The target is a small prophage protein, and the binder is a nanobody (VHH). The site is a mostly helical surface bordered by loops, where aromatic and aliphatic side chains lie alongside several acidic ones.

Target sequence: MNKKQLAILEKAWDAQISCALKEQALPIIQTKSKIARQLCDDGFLNEVEITHQMVTFKGYEINHHGIAAYCSHLPDDVDIDEMEREMKQ

Starting nanobody: EVQLVESGGGLVQPGGSLRLSCAASGFTFSTFYMAWYRQAPGKGRELVAGIDPGGGARYADSVKGRFTISRDNAKNTLYLQMNSLRPEDTAVYYCAAVDIPPGYTGPLKGYWGQGTLVTVSS

Backbone model:
């Protein structure tokens, strides 16, 4: 999975989390990206329509497969292992 | 019922360290996305760090390299190790939890803790 695909999954994941925590009204990203369309076709995003206050919003919602894929490719933060070793001292 | 109780906040000098804890109960901790958010006076709440059920972690750019999020599923506890603290890290820090059921469909459910104050000042 390339950097552009991961960036779109990250944004969609952030939208879901923010919505779940009531920091954002809708759990979707709205984009014309062909990469988002491909991620949807590959089963990592769902194309959805949500009606909110009589307005219909169309976009992409990350699903469980997309969340798993994004989380499995989280960047290797070079400092995480070192910081954890410091915490254990 | 879901409960999240933060602790470990306090007053610390610039360059110092603190470790925050969030004790969780009332849910299957190991299946939840967990995160730390913070809110400085007069500002909105912002993500500090998040950790998925498998231990994959991510950080806000402003704390990367200084803060480490971790979880202990056996103790139902989320941690934030904060090193090299700066005055701009002064905020109320909140534990957050988001339910991610297997085979997820539909809206996710999220919960907040009460917050713990961190003050970084001379």
């Amino acid at each position: 999975m390339n950097k552009k695909q991961l960036a779109i999954l990250e944004k969609a994941w952030d939208a879901q989390i923010s919505c779940a925590l009531k920091e954002q009204a809708l759990p979707i990203i709205q984009t014309k990206s062909k990469i988002a369309r491909q991620l949807c076709d590959d089963g990592f995003l769902n194309e959805v329509e949500i009606t909110h206050q009589m307005v219909t919003f169309k976009g992409y919602e990350i699903n469980h497969h997309g969340i798993a894929a994004y989380c499995s490719h989280l960047p290797d933060d070079v400092d995480i292992d070192e910081m954890e070793r410091e915490m254990k001292q | 019922e879901v409960q999240l109780v933060e602790s470990g906040g306090g007053l610390v000098q610039p360059g110092g360290s603190l470790r925050l804890s969030c004790a969780a109960s009332g849910f299957t901790f190991s299946t939840f996305y967990m995160a730390w958010y913070r809110q400085a006076p007069g500002k909105g709440r912002e993500l500090v760090a998040g950790i998925d059920p498998g231990g994959g972690a991510r950080y806000a750019d402003s704390v990367k390299g200084r803060f480490t999020i971790s979880r202990d599923n056996a103790k139902n506890t989320l941690y934030l190790q904060m090193n090299s603290l700066r005055p701009e890290d002064t905020a109320v820090y909140y534990c957050a939890a988001v339910d991610i059921p297997p085979g997820y469909t539909g809206p996710l459910k999220g919960y907040w803790g009460q917050g713990t104050l961190v003050t970084v000042s001379s």

All structures and outcomes here are computed predictions, and none has been checked in the lab. Numbering is sequential along each chain and follows no antibody scheme. Each round modifies the incumbent, meaning the best design so far.

## Round 1: Gly110→Met

Gly110 in the binder's CDR3 makes a backbone-to-backbone hydrogen bond with target Ala20. With methionine there, the design scores far below the incumbent, and no reliable binding pose emerges. The two backbones probably approach too closely to admit a long side chain.

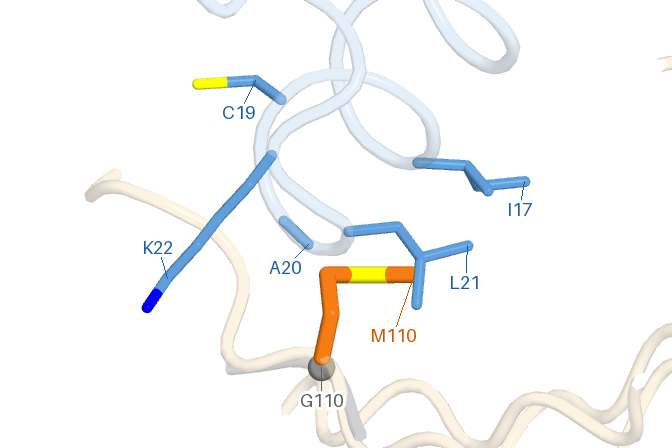
Gly110→Met overlaid on the earlier pose, with the old residue gray, the new one orange, and target residues including Ala20 and Leu21 blue. Here and below, any dashes link polar atoms that lie close in one sampled model; the text follows the consensus of the predictions, so the two can differ.

## Round 2: Asp52→Val and Gly110→Glu

CDR2 Asp52 rests against target Cys71, while Gly110 holds the backbone bond to target Ala20. The pair scores far below the incumbent and cannot be placed on the target with confidence. Round 1 makes the loss of glycine the likelier cause, so this says little about valine.

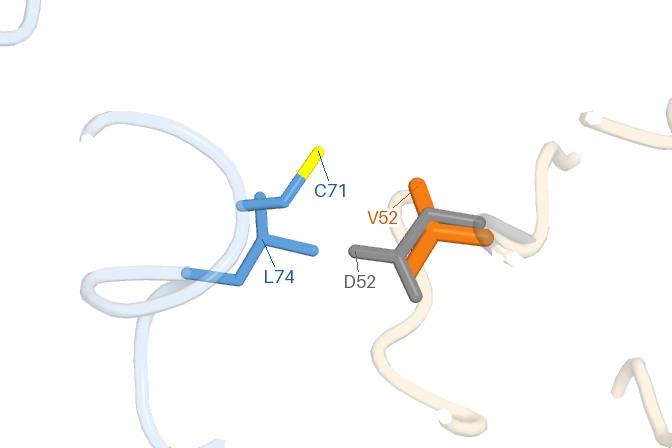
Asp52→Val overlaid on the earlier pose, near target Cys71 and Leu74.

## Round 3: Ala57→Thr and Ile100→Met

Ala57 in CDR2 grazes target Leu74, and Ile100 in CDR3 lies against target Trp13. The result is about level with the incumbent, which stays. Thr57 brushes target Leu74 and Pro75, while Met100 keeps Trp13 and reaches target Ile67. One hydrophobic side chain seems able to stand in for the other.

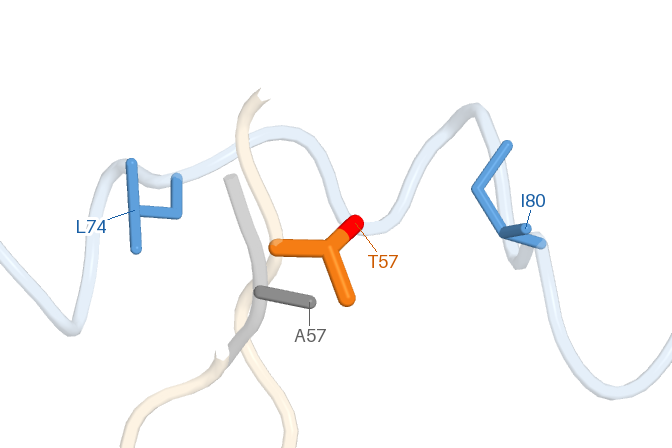
Ala57→Thr with target Leu74 and Ile80.

## Round 4: Tyr104→Phe

This CDR3 substitution removes the hydroxyl from Tyr104, which hydrogen-bonds to target Gln16. The variant scores above the incumbent and replaces it.

Phe104 settles against target Asn63, His64 and Ile67, and Gln16 now bonds to the binder's backbone at Gly106 and Leu108. Losing the hydroxyl plausibly frees the ring to pack more closely while the glutamine finds other partners.

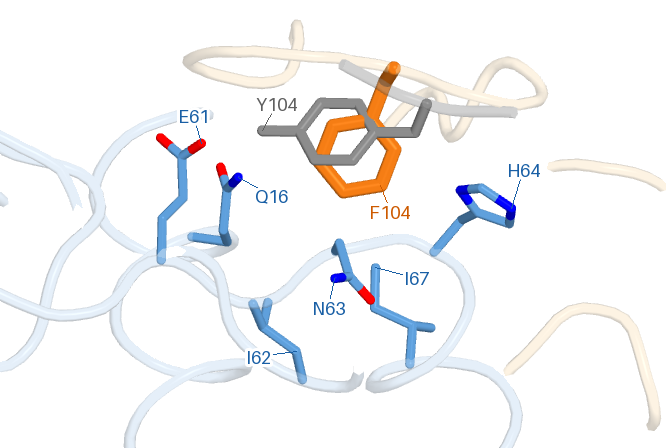
Tyr104→Phe among target Gln16, Asn63, His64 and Ile67.

## Round 5: Gly110→Ala

Alanine adds just a methyl group where the binder's backbone bonds to target Ala20. It scores far below the incumbent, without a dependable pose. Since even this small addition fails, the position probably needs either glycine's lack of bulk or a backbone conformation that other residues adopt poorly.

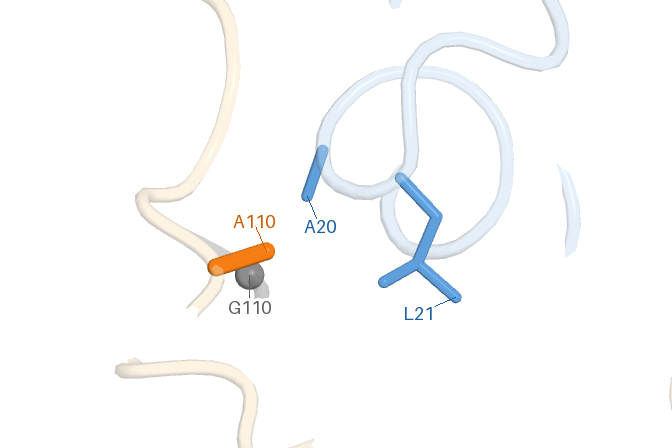
Gly110→Ala beside target Ala20 and Leu21.

## Round 6: Ala97→Leu

Ala97, at the base of CDR3, has only glancing contact with target Leu21. Leucine drops the design far below the incumbent and leaves its placement uncertain. Target contacts do not explain this, though the larger side chain may disturb the nanobody's own packing.

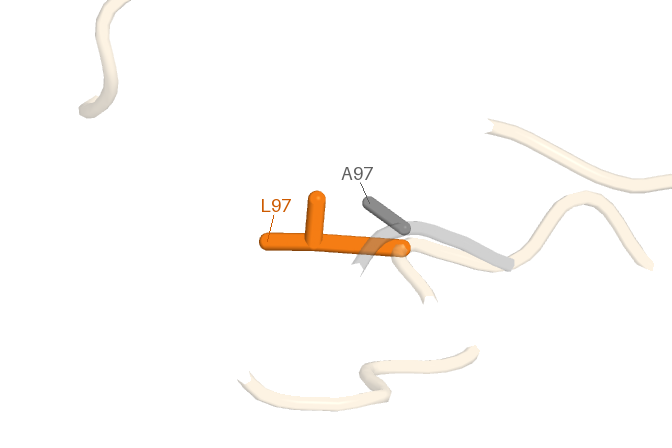
Ala97→Leu overlaid on the earlier pose, with no target residue near enough to draw.

## Round 7: Tyr33→Thr and Ile51→Leu

Tyr33 in CDR1 covers target Trp13 and Ile17, and Ile51 in CDR2 just reaches target Asp77. Together the substitutions score far below the incumbent, giving no convincing complex. Threonine may be too small to replace the ring on that hydrophobic patch, but Leu51 could also contribute.

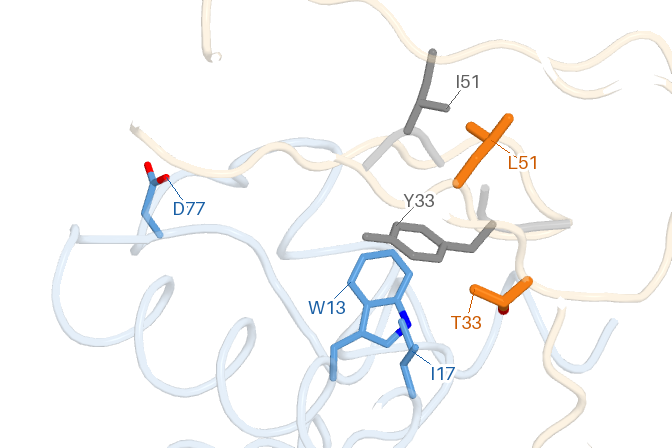
Tyr33→Thr and Ile51→Leu with target Trp13, Ile17 and Asp77.

## Round 8: Thr31→Ser and Asp52→Phe

Thr31 in CDR1 has no consistent target contact, and Asp52 leans on target Cys71. This variant scores above the incumbent, so both substitutions join Phe104.

Ser31 also lacks a steady contact, whereas Phe52 nestles among target Trp13, Ile67, Tyr70, Cys71 and Leu74. Elsewhere, binder Arg58 gains packing against target Glu10 and binder Val98 against target Ile17, while the Leu108 backbone bond to target Gln16 goes. Replacing a carboxylate with a nonpolar group in such greasy surroundings is the likely benefit, although the serine's effect is not isolated.

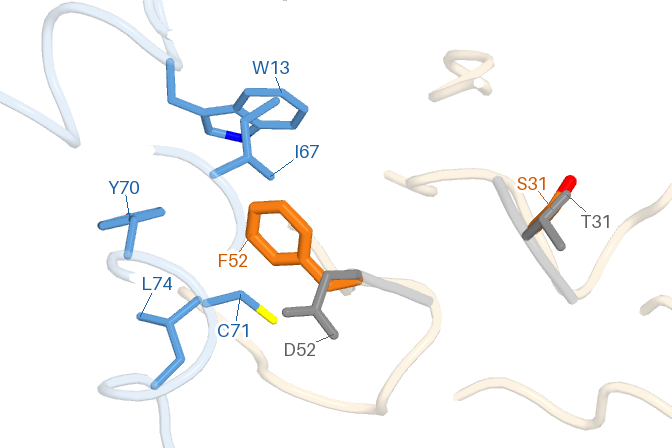
Asp52→Phe and Thr31→Ser, with target Trp13, Ile67, Tyr70, Cys71 and Leu74.

## Round 9: Tyr33→Leu and Ala57→Gln

Tyr33 spans target Trp13 and Ile17, and Ala57 by now shares a backbone hydrogen bond with target Pro75. The combination scores below the incumbent.

Leu33 retains only Trp13, and Gln57 merely skims Pro75. Binder Ile51 also loses its packing against target Asp77, as does binder Val98 against target Ala20. Either reduced hydrophobic coverage or the missing backbone bond could account for the decline.

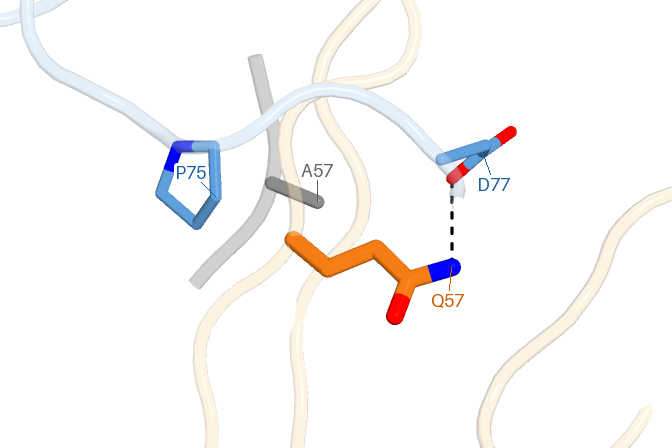
Ala57→Gln near target Pro75 and Asp77.

## Round 10: Tyr33→Ile and Ile51→Asn

In the incumbent, Tyr33 sits on target Trp13 and Ile17, and Ile51 presses against target Asp77. Changing both gives a design that scores below it.

Ile33 keeps both partners, Asn51 hydrogen-bonds to Asp77, and binder Arg58 gains a bond to target Tyr70. However, binder Gly55 loses its backbone bond to Asp77, and binder Val98 comes away from target Ile17 and Ala20. The new polar contacts apparently do not make up for these losses.

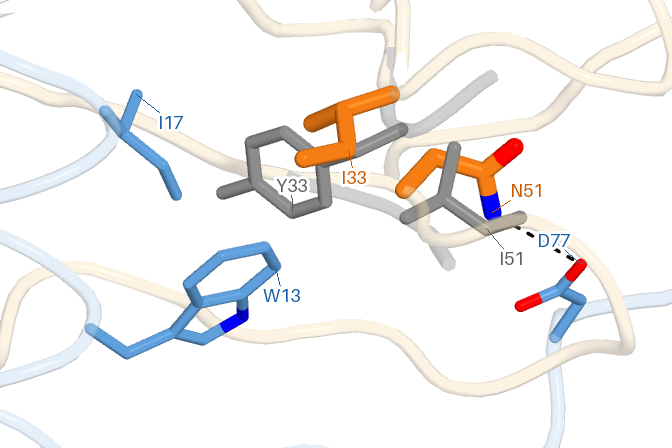
Tyr33→Ile and Ile51→Asn with target Trp13, Ile17 and Asp77.

## Round 11: Tyr111→Leu

Tyr111 in CDR3 makes marginal contact with target Leu21. Leucine scores about the same and is not kept. Its contact is equally faint, suggesting that this side chain matters little to the interface despite adjoining Gly110.

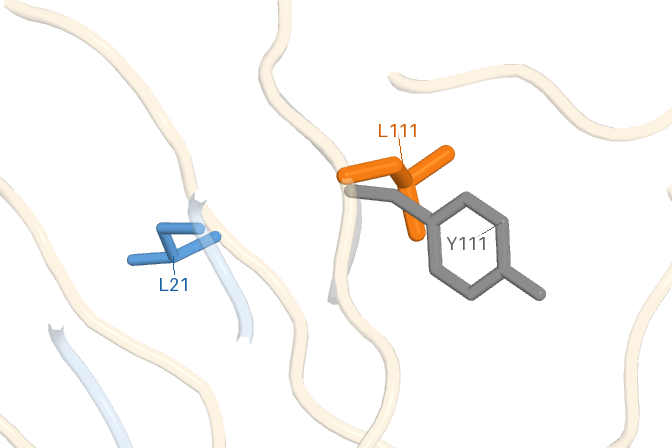
Tyr111→Leu beside target Leu21.

## Round 12: Arg58→Asn

Arg58 in CDR2 lies along target Glu10 and forms salt bridges with it and target Asp14. Asparagine scores roughly level with the incumbent, so arginine stays.

Asn58 contacts target Leu74 instead, and binder Val98 loses its packing against target Ala20. The salt bridges appear dispensable, perhaps because stripping water from charged groups offsets much of their attraction.

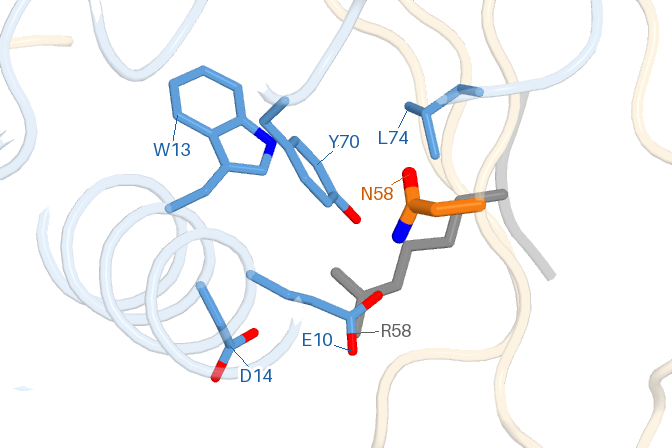
Arg58→Asn with target residues including Glu10, Asp14 and Leu74.

## Round 13: Ala57→Thr and Phe104→Tyr

Ala57 pairs its backbone with target Pro75, and Phe104 contacts target Asn63, His64 and Ile67. The variant scores neither clearly above nor below the incumbent, and is set aside.

Thr57 keeps the backbone bond and adds another to the Pro75 backbone. Tyr104 bonds to target Gln16 again and retains Ile67, while binder Leu108 stops packing against Gln16. Given round 4, a gain from threonine may be masking a cost from tyrosine.

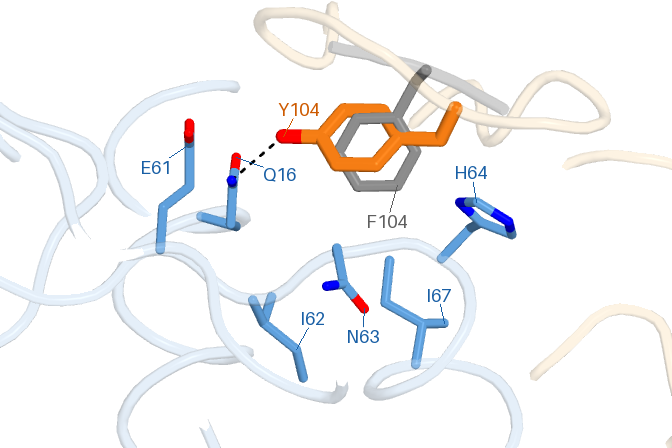
Phe104→Tyr among target Gln16, Asn63, His64 and Ile67.

## Round 14: Phe52→Val and Gly103→Gln

Phe52 touches target Trp13, Ile67, Tyr70, Cys71 and Leu74, while Gly103 in CDR3 hardly meets target His64. The pair scores above the incumbent, and both substitutions carry forward.

Val52 keeps Trp13, Cys71 and Leu74, and Gln103 lies against His64. Binder Tyr59 gains a hydrogen bond to target Asp77, while binder Ile51 and Leu108 lose their packing against Asp77 and Trp13, respectively. A compact hydrophobe evidently suffices at position 52 here, but the gain could come from either substitution.

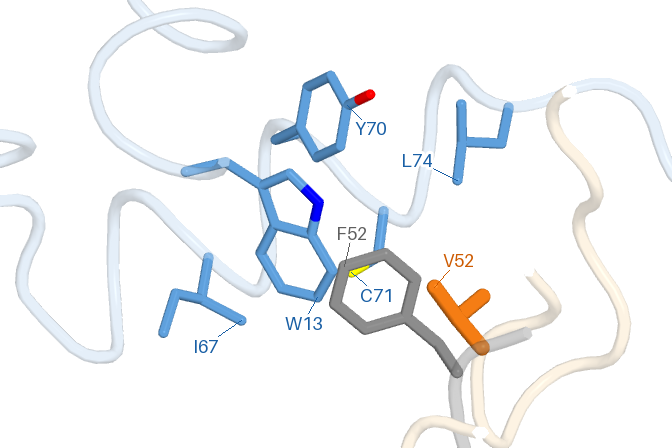
Phe52→Val among target Trp13, Ile67, Tyr70, Cys71 and Leu74.

## Round 15: Tyr33→Lys and Arg58→Lys

Tyr33 covers target Trp13 and Ile17, and Arg58 pairs with target Glu10 and Asp14. The double substitution scores far below the incumbent and yields no trustworthy pose. Position 58 has already tolerated losing its charge, so the stronger suspect is Lys33, which puts a charge at a hydrophobic patch.

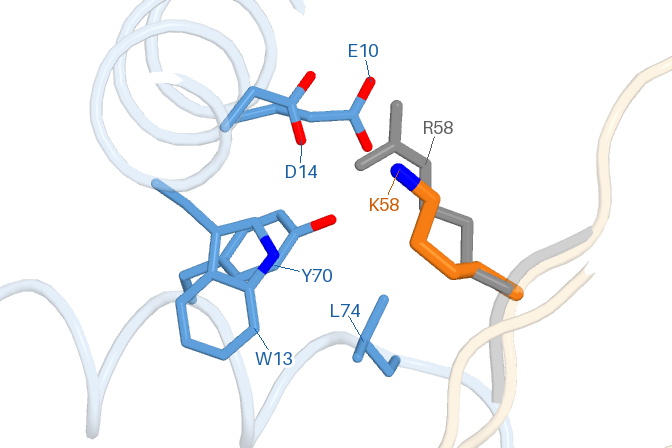
Arg58→Lys overlaid on the earlier pose, near target Glu10, Trp13 and Asp14.

## Round 16: Gly54→Arg and Arg58→Tyr

Gly54 in CDR2 lightly brushes target Asp76, and Arg58 bridges to target Glu10 and Asp14. This design scores below the incumbent.

Arg54 only grazes target Ile80, and Tyr58 trades the salt bridges for a hydrogen bond to target Trp13. Round 12 argues against blaming those bridges alone. Tyrosine's bulk or the loss of a loop glycine may matter more.

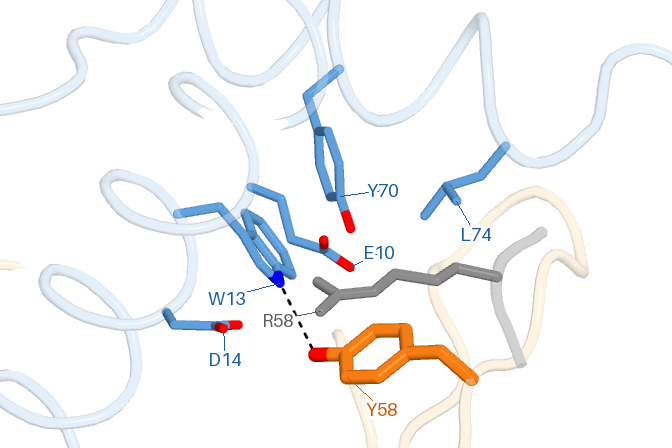
Arg58→Tyr with target residues including Glu10, Trp13 and Asp14.

## Round 17: Gln103→Tyr

Gln103 rests against target His64. Tyrosine scores on a par with it, leaving the incumbent in place. The His64 contact persists, binder framework Thr68 picks up target Ile80, and binder Tyr59 loses its bond to target Asp77. An aromatic ring seems to offer no net advantage here.

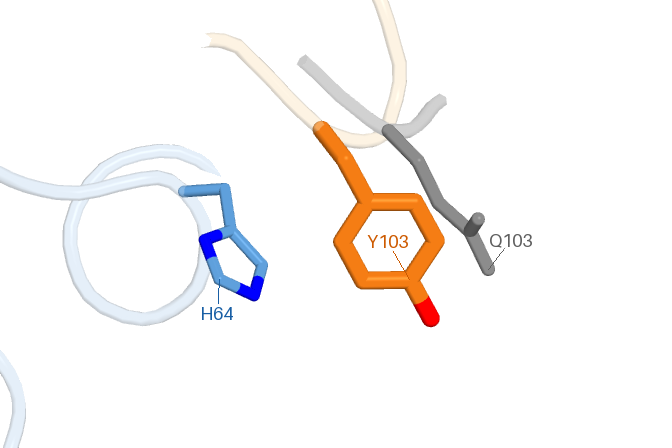
Gln103→Tyr beside target His64, with the old binder overlaid on the new pose.

## The resulting design

The best design overall comes from round 14 and scores far above the start, with a confidently predicted interface. Its net substitutions are Thr31→Ser, Asp52→Val, Gly103→Gln and Tyr104→Phe.

Final sequence: EVQLVESGGGLVQPGGSLRLSCAASGFTFSSFYMAWYRQAPGKGRELVAGIVPGGGARYADSVKGRFTISRDNAKNTLYLQMNSLRPEDTAVYYCAAVDIPPQFTGPLKGYWGQGTLVTVSS

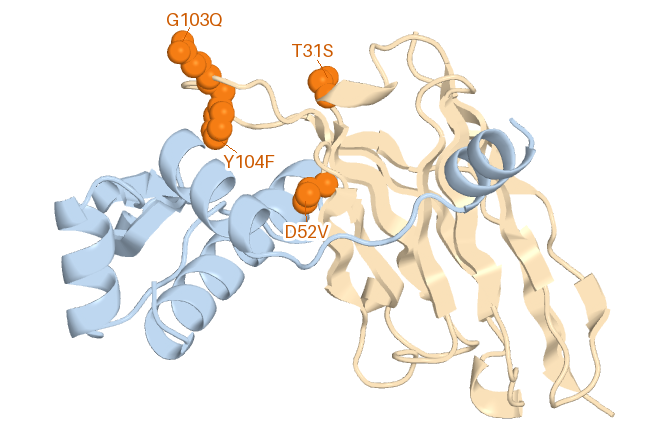
The whole final complex, with the target pale blue, the binder pale orange and side chains that differ from the start as orange spheres.

## What this target wants

The predictions favor nonpolar coverage of the target's helices. That means binder Tyr33 over target Trp13 and Ile17, a hydrophobe such as valine at binder position 52 facing target Trp13, Cys71 and Leu74, and binder Phe104 against target Asn63, His64 and Ile67. Binder position 100 accepts isoleucine or methionine, and position 103 glutamine or tyrosine.

The favored design also surrounds target Leu21 with binder Tyr37, Ala96, Val98 and Trp112, though no round varies these. Backbone hydrogen bonds link binder Gly110 to target Ala20 and binder Ala57 to target Pro75. The binder's Arg58 salt bridges and Tyr111 ring appear less important.

For predicted binding, avoid any side chain at binder position 110 and added bulk at 97. Keeping Tyr33 is also prudent: every variant that replaces it scores below its incumbent, although each carries a second substitution.